# Shaping a minibinder against a DUF4158 domain

The target was a DUF4158 domain-containing protein from Actinomycetes, possibly a single domain of it, and the binder was a helical protein of 70 residues.

Target sequence: MARLRSFPEIGRVELIRHFTLTDADEAFLRKFRTGRNLFGAAVQLCALPWLGYVPDDVSSAPAAAVGRLSQCLGVPMGELRDYGARSQTRTDHLREIAAYAGWRCAAGTMSSSPSRCGA

Starting binder sequence: SSLEEQRKRIRKQFLERRKKIVEEAVEYGKNNGKDEDLINKIYSLLKSLEKEWDEDKMDELDDLIEEVLQ

Predicted structure:
């Protein structure tokens, strides 16, 4: 058993460090065609380097992080509520996000990035 | 090589993210009375990293960003 279903609280440092999207991030996220999917993918993209995993209940992301992403992406905060009703969708998106985030699977010896497996 | 191209892309992304973070962190620091020397050091590191990648300077930049955001 684990506390992986819901997000932990976030402080100011982690909020700004991990929930700040680059232009390339936004361009990548536009592959997700609905506001719901765009928003959910954005939460997953930011959570992965912050936590090393993405909690199952993506809609439980801290309000400050959700508000920050909503403002950045121009998507209403309520769109996230319906994200992840189907676990397969969440899993498919996470696979795409991990590939985009770029990691190197090199026994932990070649990468200095926050990604563990050589990203 | 493909590996070198990936590394360049990752480094560029790290730097672009830090530029955006620094803009916000410095604004916070100015509005919250943080030491001007701290803010100047952050800018100096960022400008150095724009010219040449250095992992130690990247780590130091992240530490100073954290400090200004306290």
């Amino acid at each position: 058993m684990a506390r992986l279903r819901s997000f932990p609280e976030i402080g100011r440092v982690e909020l700004i460090r991990h929930f700040t999207l680059t232009d390339a991030d936004e361009a990548f996220l536009r592959k997700f065609r609905t506001g719901r999917n765009l928003f959910g993918a954005a939460v997953q993209l930011c959570a992965l380097p912050w936590l090393g995993y993405v909690p199952d209940d993506v809609s439980s992301a801290p309000a400050a992080a959700v508000g920050r992403l909503s403002q950045c992406l121009g998507v209403p905060m309520g769109e996230l509520r319906d994200y992840g009703a189907r676990s397969q969708t969440r899993t498919d998106h996470l696979r795409e996000i991990a590939a985009y985030a770029g990691w190197r699977c090199a026994a932990g010896t070649m990468s200095s990035s926050p990604s563990r497996c050589g990203a | 090589s493909s590996l070198e191209e990936q590394r360049k892309r990752i480094r560029k992304q790290f730097l672009e993210r830090r530029k955006k973070i620094v803009e916000e962190a410095v604004e916070y620091g100015k509005n919250n009375g943080k030491d001007e020397d701290l803010i100047n050091k952050i800018y100096s590191l960022l400008k150095s990293l724009e010219k040449e990648w250095d992992e130690d300077k990247m780590d130091e930049l992240d530490d100073l960003i954290e400090e200004v955001l306290q």

All structures and binding effects described here were computed, so they are predictions rather than measurements.

The site included a helical stretch of the target bearing R12, V13, I16 and R17, followed by T20, T22, D23 and D25, with R68 and Y100 nearby. Binder helix 1 ran along it, from R9 and Q13 at target Y100, through R17, K20 and I21 around target T20, to E24 at target R68 and Y28 at target R12. Binder helix 3 met target R12, V13, I16 and R17 through D62, E66 and L69. Both chains had an arginine at position 17, and mutations always refer to the binder.

## Round 1: F14Y + I21F + E66D

Together, these mutations gave a large predicted loss against the starting design. In helix 1, Y14 packed on target P114, which phenylalanine had only grazed, and F21 lay against target I16, R17 and T20, as isoleucine had. In helix 3, the shorter D66 kept the salt bridge to target R17 but no longer packed on target V13. A ring at position 21 may have fitted poorly, although the loss could not be assigned to any one mutation.

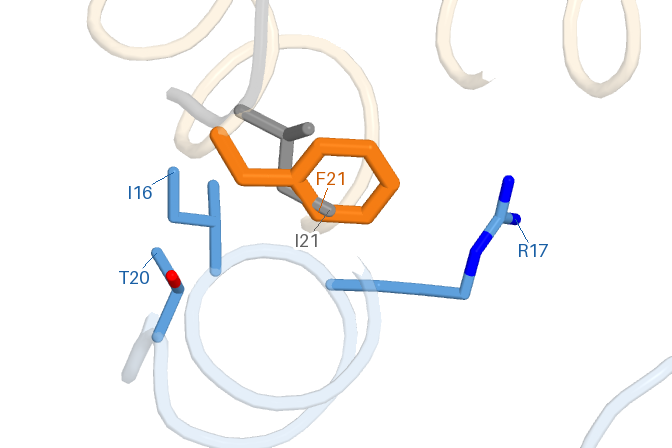
I21F beside target I16, R17 and T20, with the old side chain in gray, the new one in orange and target residues in blue. Only one of the repeated predictions is pictured each time, with dashes for its possible hydrogen bonds; the text follows the consensus of the predictions, so the two can differ.

## Round 2: R9H + I21Y + Y28D

This set was expected to hurt binding badly. In helix 1, H9 lost the hydrogen bond that the longer arginine had made to the backbone of target Y100, while Y21 kept the same neighbors as isoleucine. D28 exchanged tyrosine's packing and hydrogen bond with target R12 for a salt bridge. Exposed charge pairs compete with water, so this may have been a poor trade. The starting design remained the best so far.

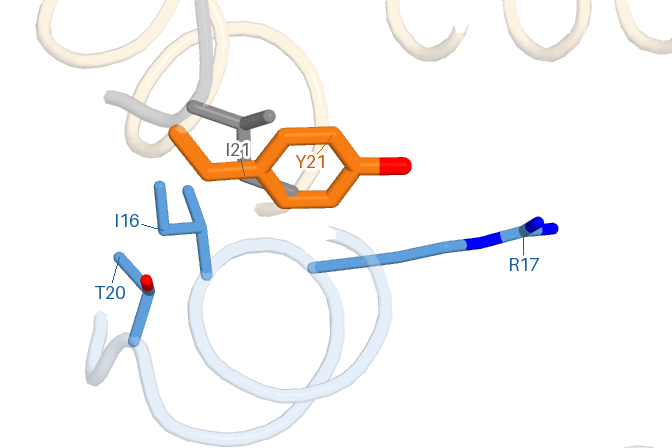
I21Y with target I16, R17 and T20.

## Round 3: I10M + E24K + L69V

The outcome was a large predicted loss. The complex could not be modelled with confidence, so only the old contacts offered clues. Binder I10 had brushed target G102 and A119, E24 had packed on target I16 and paired with R68, and L69 had covered target V13 and I16. Lysine at 24 would bring a positive charge toward an arginine, and valine at 69 would have less reach, but neither explanation was tested alone.

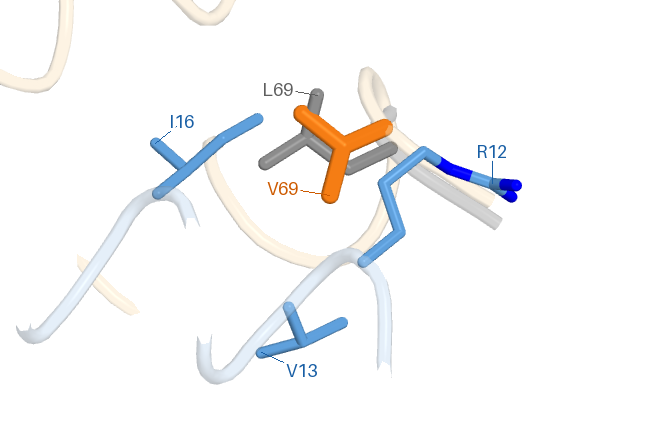
L69V with target R12, V13 and I16.

## Round 4: Q13G + R17S + K20L

These helix 1 mutations were predicted to impair binding severely. Binder Q13 had hydrogen-bonded to target T22, D25 and Y100, and binder R17 had engaged the target's T20 backbone, T22 and D25. Glycine and serine left only glancing contacts. L20 still packed on target T20 and T22 but could not pair with D23. The likely cause was the combined removal of polar contacts, perhaps worsened by glycine's tendency to destabilize a helix.

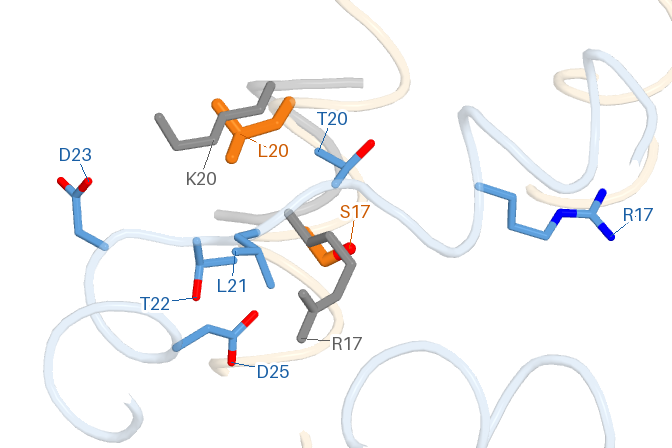
K20L and R17S with target T20, T22, D23 and D25.

## Round 5: L3V + E24N + E66L

A large predicted loss followed. Position 3 made no steady target contact with either side chain. Binder N24 reduced the salt bridge with target R68 to a hydrogen bond and no longer packed on target I16, while L66 kept target V13 but gave up the salt bridge to target R17. The binder also shifted, and its Q13 lost hydrogen bonds to target D25 and Y100. The damage may therefore have been spread across the interface.

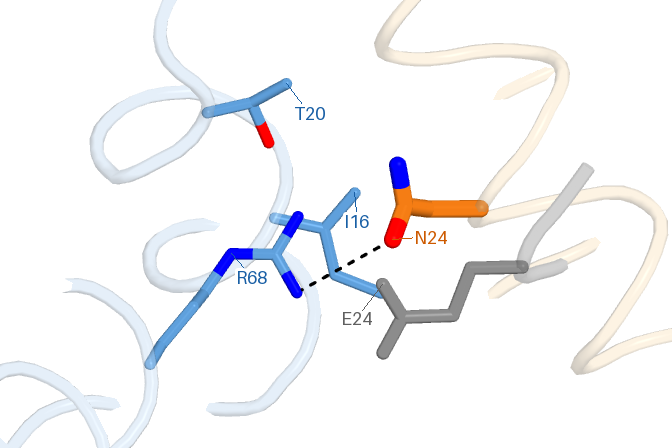
E24N with target I16, T20 and R68.

## Round 6: F14K

This single mutation was predicted to improve binding. In helix 1, F14 had only skimmed target P114, and K14 made no steady target contact. Elsewhere, binder I10 came to pack on target A101, while binder Q13 lost its hydrogen bond to target D25. These contacts did not clearly explain the gain, though lysine plausibly suited a water-facing position better than an unburied aromatic ring. The F14K variant became the best design so far.

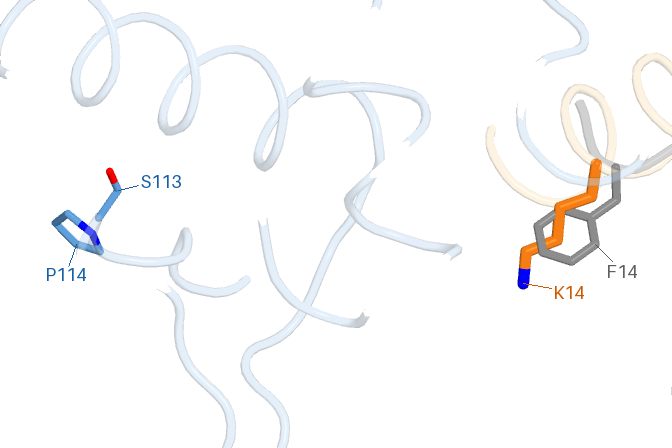
F14K near target S113 and P114.

## Round 7: Q6F

Predicted binding was essentially unchanged. Near the start of helix 1, Q6 had lightly touched target A99 and G102, whereas F6 packed on G102. A glycine offers a ring little surface to enclose it, which may be why the added contact brought no benefit. Q6 was retained.

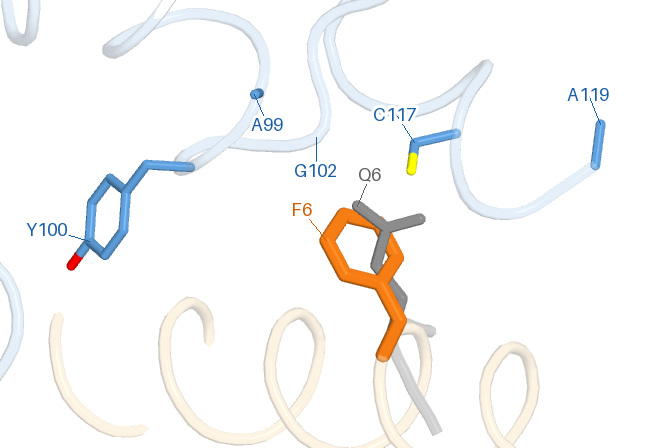
Q6F near target A99, Y100 and G102.

## Round 8: Q13N + N31E + E66K

This combination produced a predicted gain. In the best design so far, binder Q13 had hydrogen-bonded to and packed on target Y100. The shorter N13 hydrogen-bonded to target T22, D25 and Y100 and packed on T22, suggesting that its amide sat well among these polar groups. Position 31 stayed clear of the target.

In helix 3, K66 packed on target V13 and R17, but replaced a salt bridge with a positive charge near that arginine. Binder D62 also lost its backbone hydrogen bond to target R17. N13 offered the most plausible explanation for the gain, although its effect was not isolated. All three mutations were carried forward with F14K.

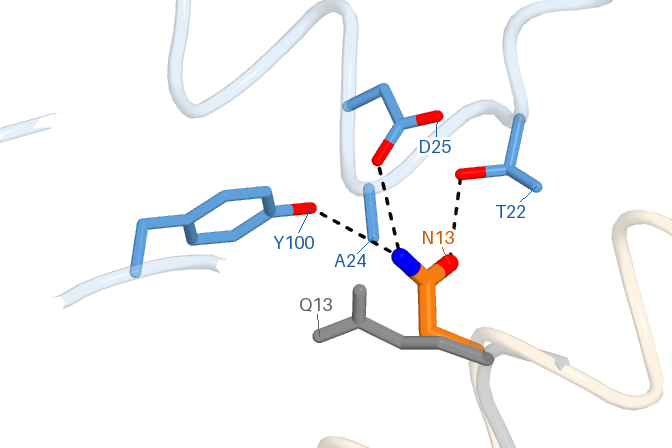
Q13N with target T22, D25 and Y100.

## Round 9: N13L + D62E + L69F

These mutations were expected to hurt binding. Binder L13 packed on target Y100 but had no polar group to sustain asparagine's hydrogen bonds. In helix 3, E62 formed a salt bridge with target R17, which aspartate had scarcely reached. F69 packed on target R12, V13 and I16 but lost the backbone hydrogen bond to R12. The added contacts apparently did not make up for the lost hydrogen bonds, which included one from binder R17 to target T20.

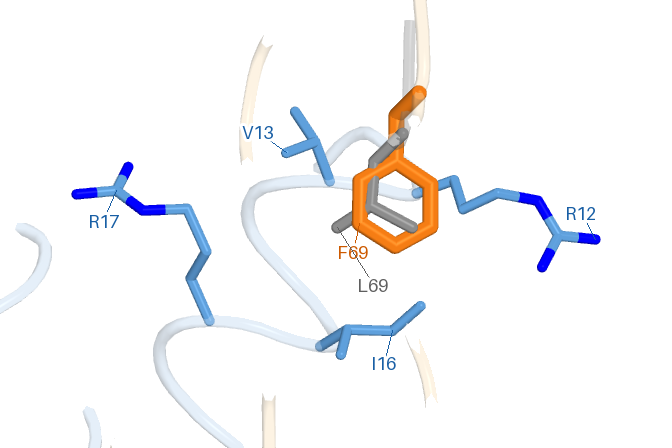
L69F with target R12, V13 and I16.

## Round 10: I10L + E24A + Q70M

The predictions showed no appreciable change, and the set was not kept. Binder L10 packed on target A101 as isoleucine had, and the terminal M70, like glutamine, only grazed target R12 and V13. Binder A24 stayed against target I16 but lost the salt bridge to R68. That bridge thus seemed dispensable in this combination.

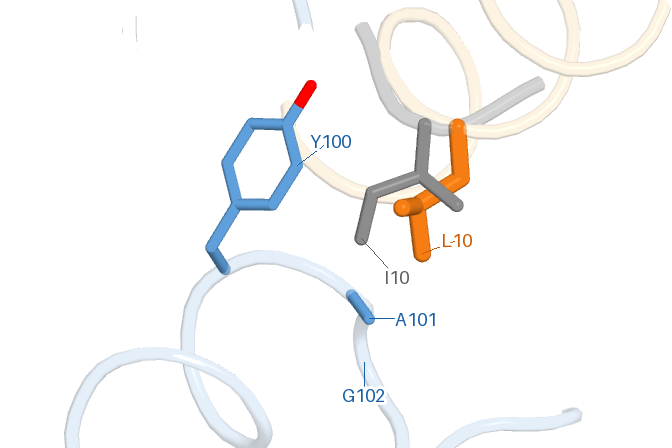
I10L with target Y100, A101 and G102.

## Round 11: I65D

On its own, this mutation gave a predicted loss. In helix 3, I65 had packed on target R17, whereas D65 made no steady target contact, and binder K66 lost its packing on the same arginine. An arginine has a hydrocarbon stem as well as a charged tip. Position 65 appeared to need a nonpolar side chain to lie against it, and the opposite charge was no substitute.

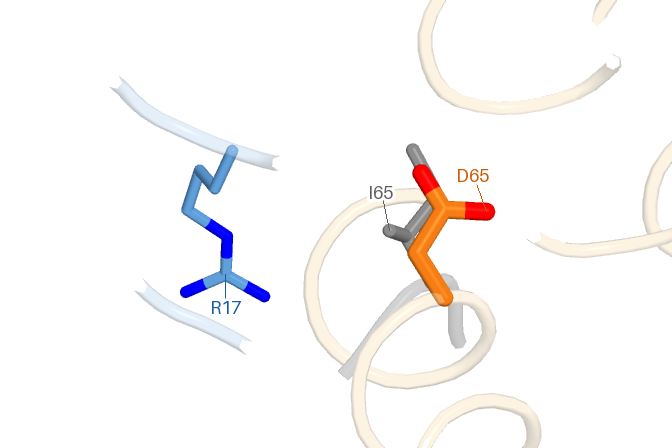
I65D beside target R17.

## Round 12: I21V

Shortening this side chain was predicted to be neutral. Binder V21 still packed on target I16, R17 and T20, and binder D62 gained a salt bridge to target R17. Valine shares isoleucine's branched, nonpolar character and was apparently large enough for this patch. With no advantage shown, I21 stayed.

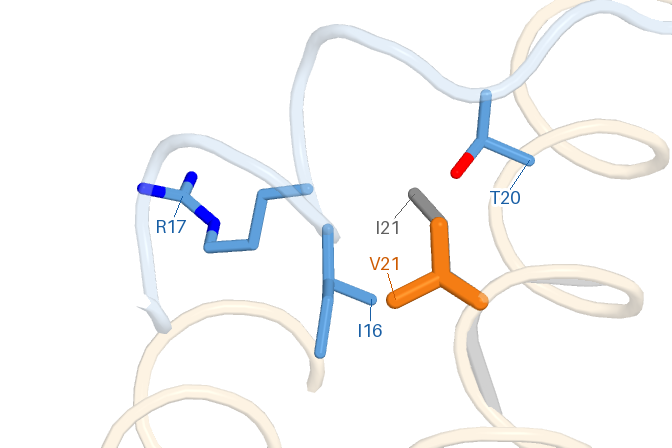
I21V with target I16, R17 and T20.

## Round 13: N13F + K14I + K66R

This trio was predicted to impair binding sharply. Binder F13 traded asparagine's hydrogen bonds for packing on target T22, A24 and R104. Binder I14 packed on target R116, where lysine had only brushed A119, and R66 kept target V13 while pairing with target E14. The binder moved on the target, and its Q6 and R9 lost hydrogen bonds to the backbone of target A99 and Y100. A bulky ring in the polar spot at position 13 may have driven that shift.

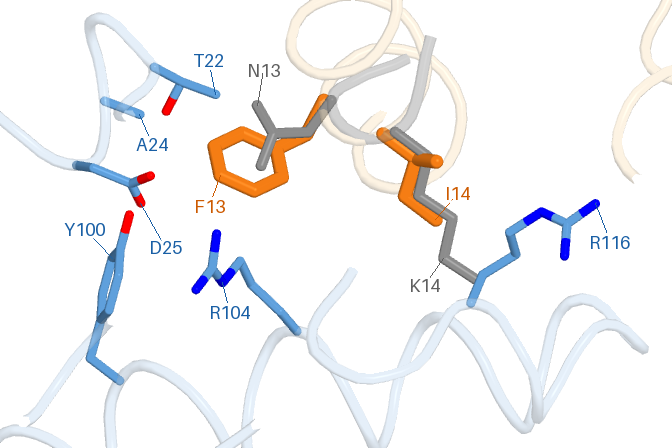
N13F and K14I, with the old binder laid onto the new pose, near target T22, D25, Y100, R104 and R116.

## Round 14: Y28F

Removing the tyrosine hydroxyl left predicted binding about the same. Binder F28 lost the hydrogen bond to target R12 but still packed on it. Aromatic rings associate well with arginine, so whatever this position contributed probably came from the ring. Y28 remained in the best design so far.

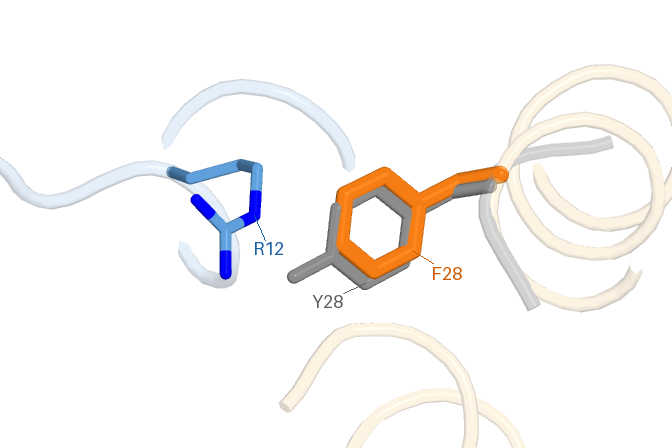
Y28F beside target R12.

## Round 15: K20R

This mutation was expected neither to help nor to hurt. Binder K20 had packed on target T20 and T22. Arginine kept the T22 contact, hydrogen-bonded to the backbone of target L21 and formed a salt bridge with target D23. The new polar contacts may only have repaid the cost of displacing water and the lost packing on target T20. Lysine was kept.

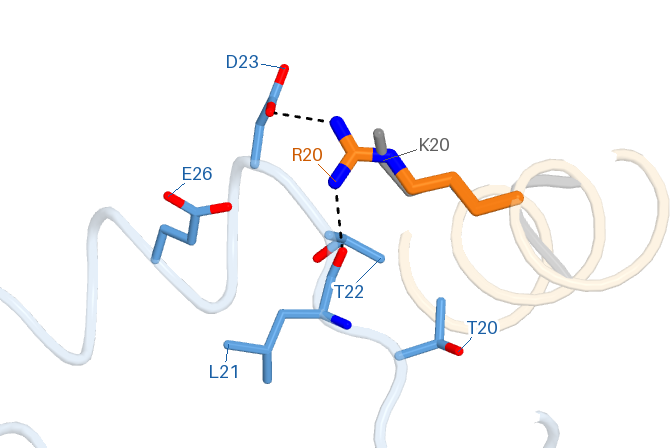
K20R with target T20, L21, T22 and D23.

## Round 16: I21Y

Tested alone, this mutation was predicted to impair binding. Binder Y21 touched target I16, R17 and T20, just as isoleucine had, but binder K66 no longer packed on target R17. Since valine had been tolerated, the patch seemed to suit a compact aliphatic side chain better than a broad ring. The large losses with F21 and Y21 in rounds 1 and 2 were consistent with that reading.

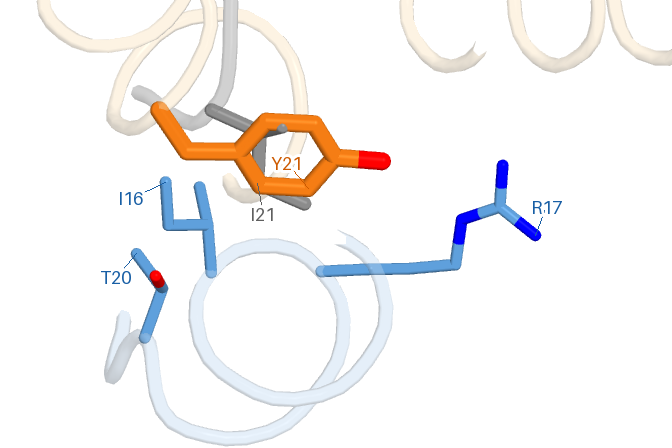
I21Y against target I16, R17 and T20.

## Round 17: R9M + R17K + Q70R

There was no clear predicted gain or loss, and nothing was carried forward. Binder M9 lost the hydrogen bond to the backbone of target Y100, and R70 remained at the fringe of target R12 and V13. Binder K17 gave up the hydrogen bond to the backbone of target T20 but preserved the packing on T22 and the salt bridge with D25. A long, positive side chain seemed sufficient at position 17.

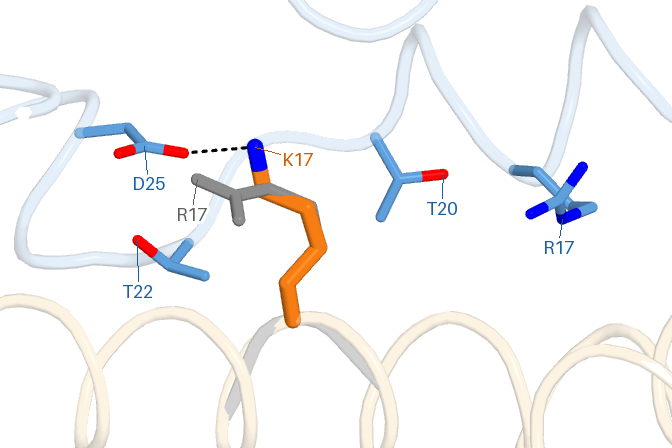
R17K with target T20, T22 and D25.

## Round 18: N13L + I21H + E31K

The result was a large predicted loss. Binder L13 again packed on target Y100 without asparagine's hydrogen bonds. Binder H21 packed on target R17 and hydrogen-bonded to its backbone, but lost contact with target I16 and T20. Position 31 still made no steady contact. Weakening both a polar anchor and a nonpolar patch could account for the result, though their shares were unknown.

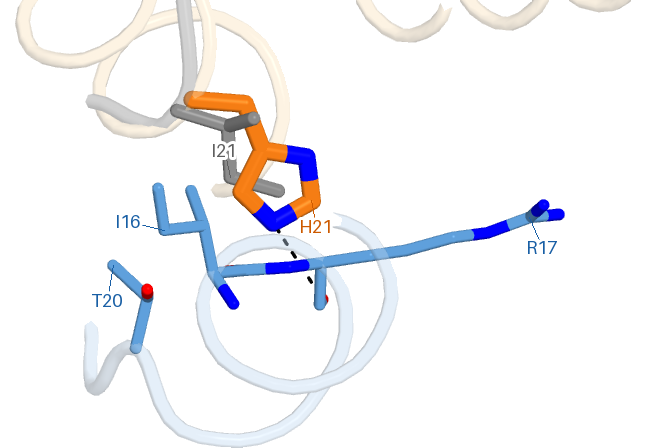
I21H with target I16, R17 and T20.

## Round 19: K66D

Reversing this charge made little predicted difference. Binder D66 kept the packing on target V13 and turned the like-charge approach to target R17 into a salt bridge, and binder D62 also paired with that arginine. Charge at position 66 therefore seemed to matter little, which made E66K a less likely source of the gain in round 8. K66 was retained.

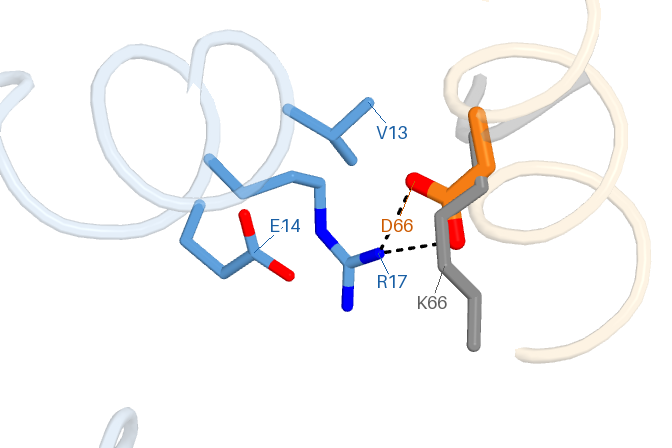
K66D with target V13, E14 and R17.

## The resulting design

The best design overall came from round 8 and carried Q13N + F14K + N31E + E66K. It showed a large predicted gain over the start, and its interface was modelled with confidence.

Final binder sequence: SSLEEQRKRIRKNKLERRKKIVEEAVEYGKENGKDEDLINKIYSLLKSLEKEWDEDKMDELDDLIKEVLQ

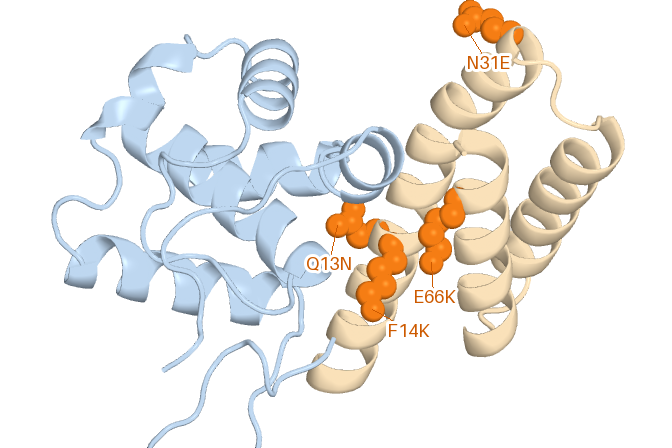
The whole final complex, with the target in pale blue, the binder in pale orange and side chains that differ from the start as orange spheres.

## What this target wants from a binder

The predictions favored a polar anchor on binder helix 1, with asparagine at 13 bonding to target T22, D25 and Y100, and arginine or lysine at 17 pairing with target D25. Beside it, they favored nonpolar packing on the target's helix. Isoleucine or valine at binder position 21 covered target I16, R17 and T20, isoleucine at 65 lay against target R17, and leucine at 69 covered target V13 and I16. Either tyrosine or phenylalanine at 28 served against target R12. At the largely noncontacting position 14, lysine was preferred to phenylalanine.

The predictions argued against a ring at binder position 21 and aspartate at 65. They also disfavored glycine or hydrophobic residues at 13, although these, like the replacements at 69, appeared only in combinations. Binder positions 6, 20 and 66 tolerated substitution, and adding a salt bridge at 20 or 66 brought no predicted benefit. Well-placed hydrogen bonds and compact packing were favored over extra bulk or extra charge pairs.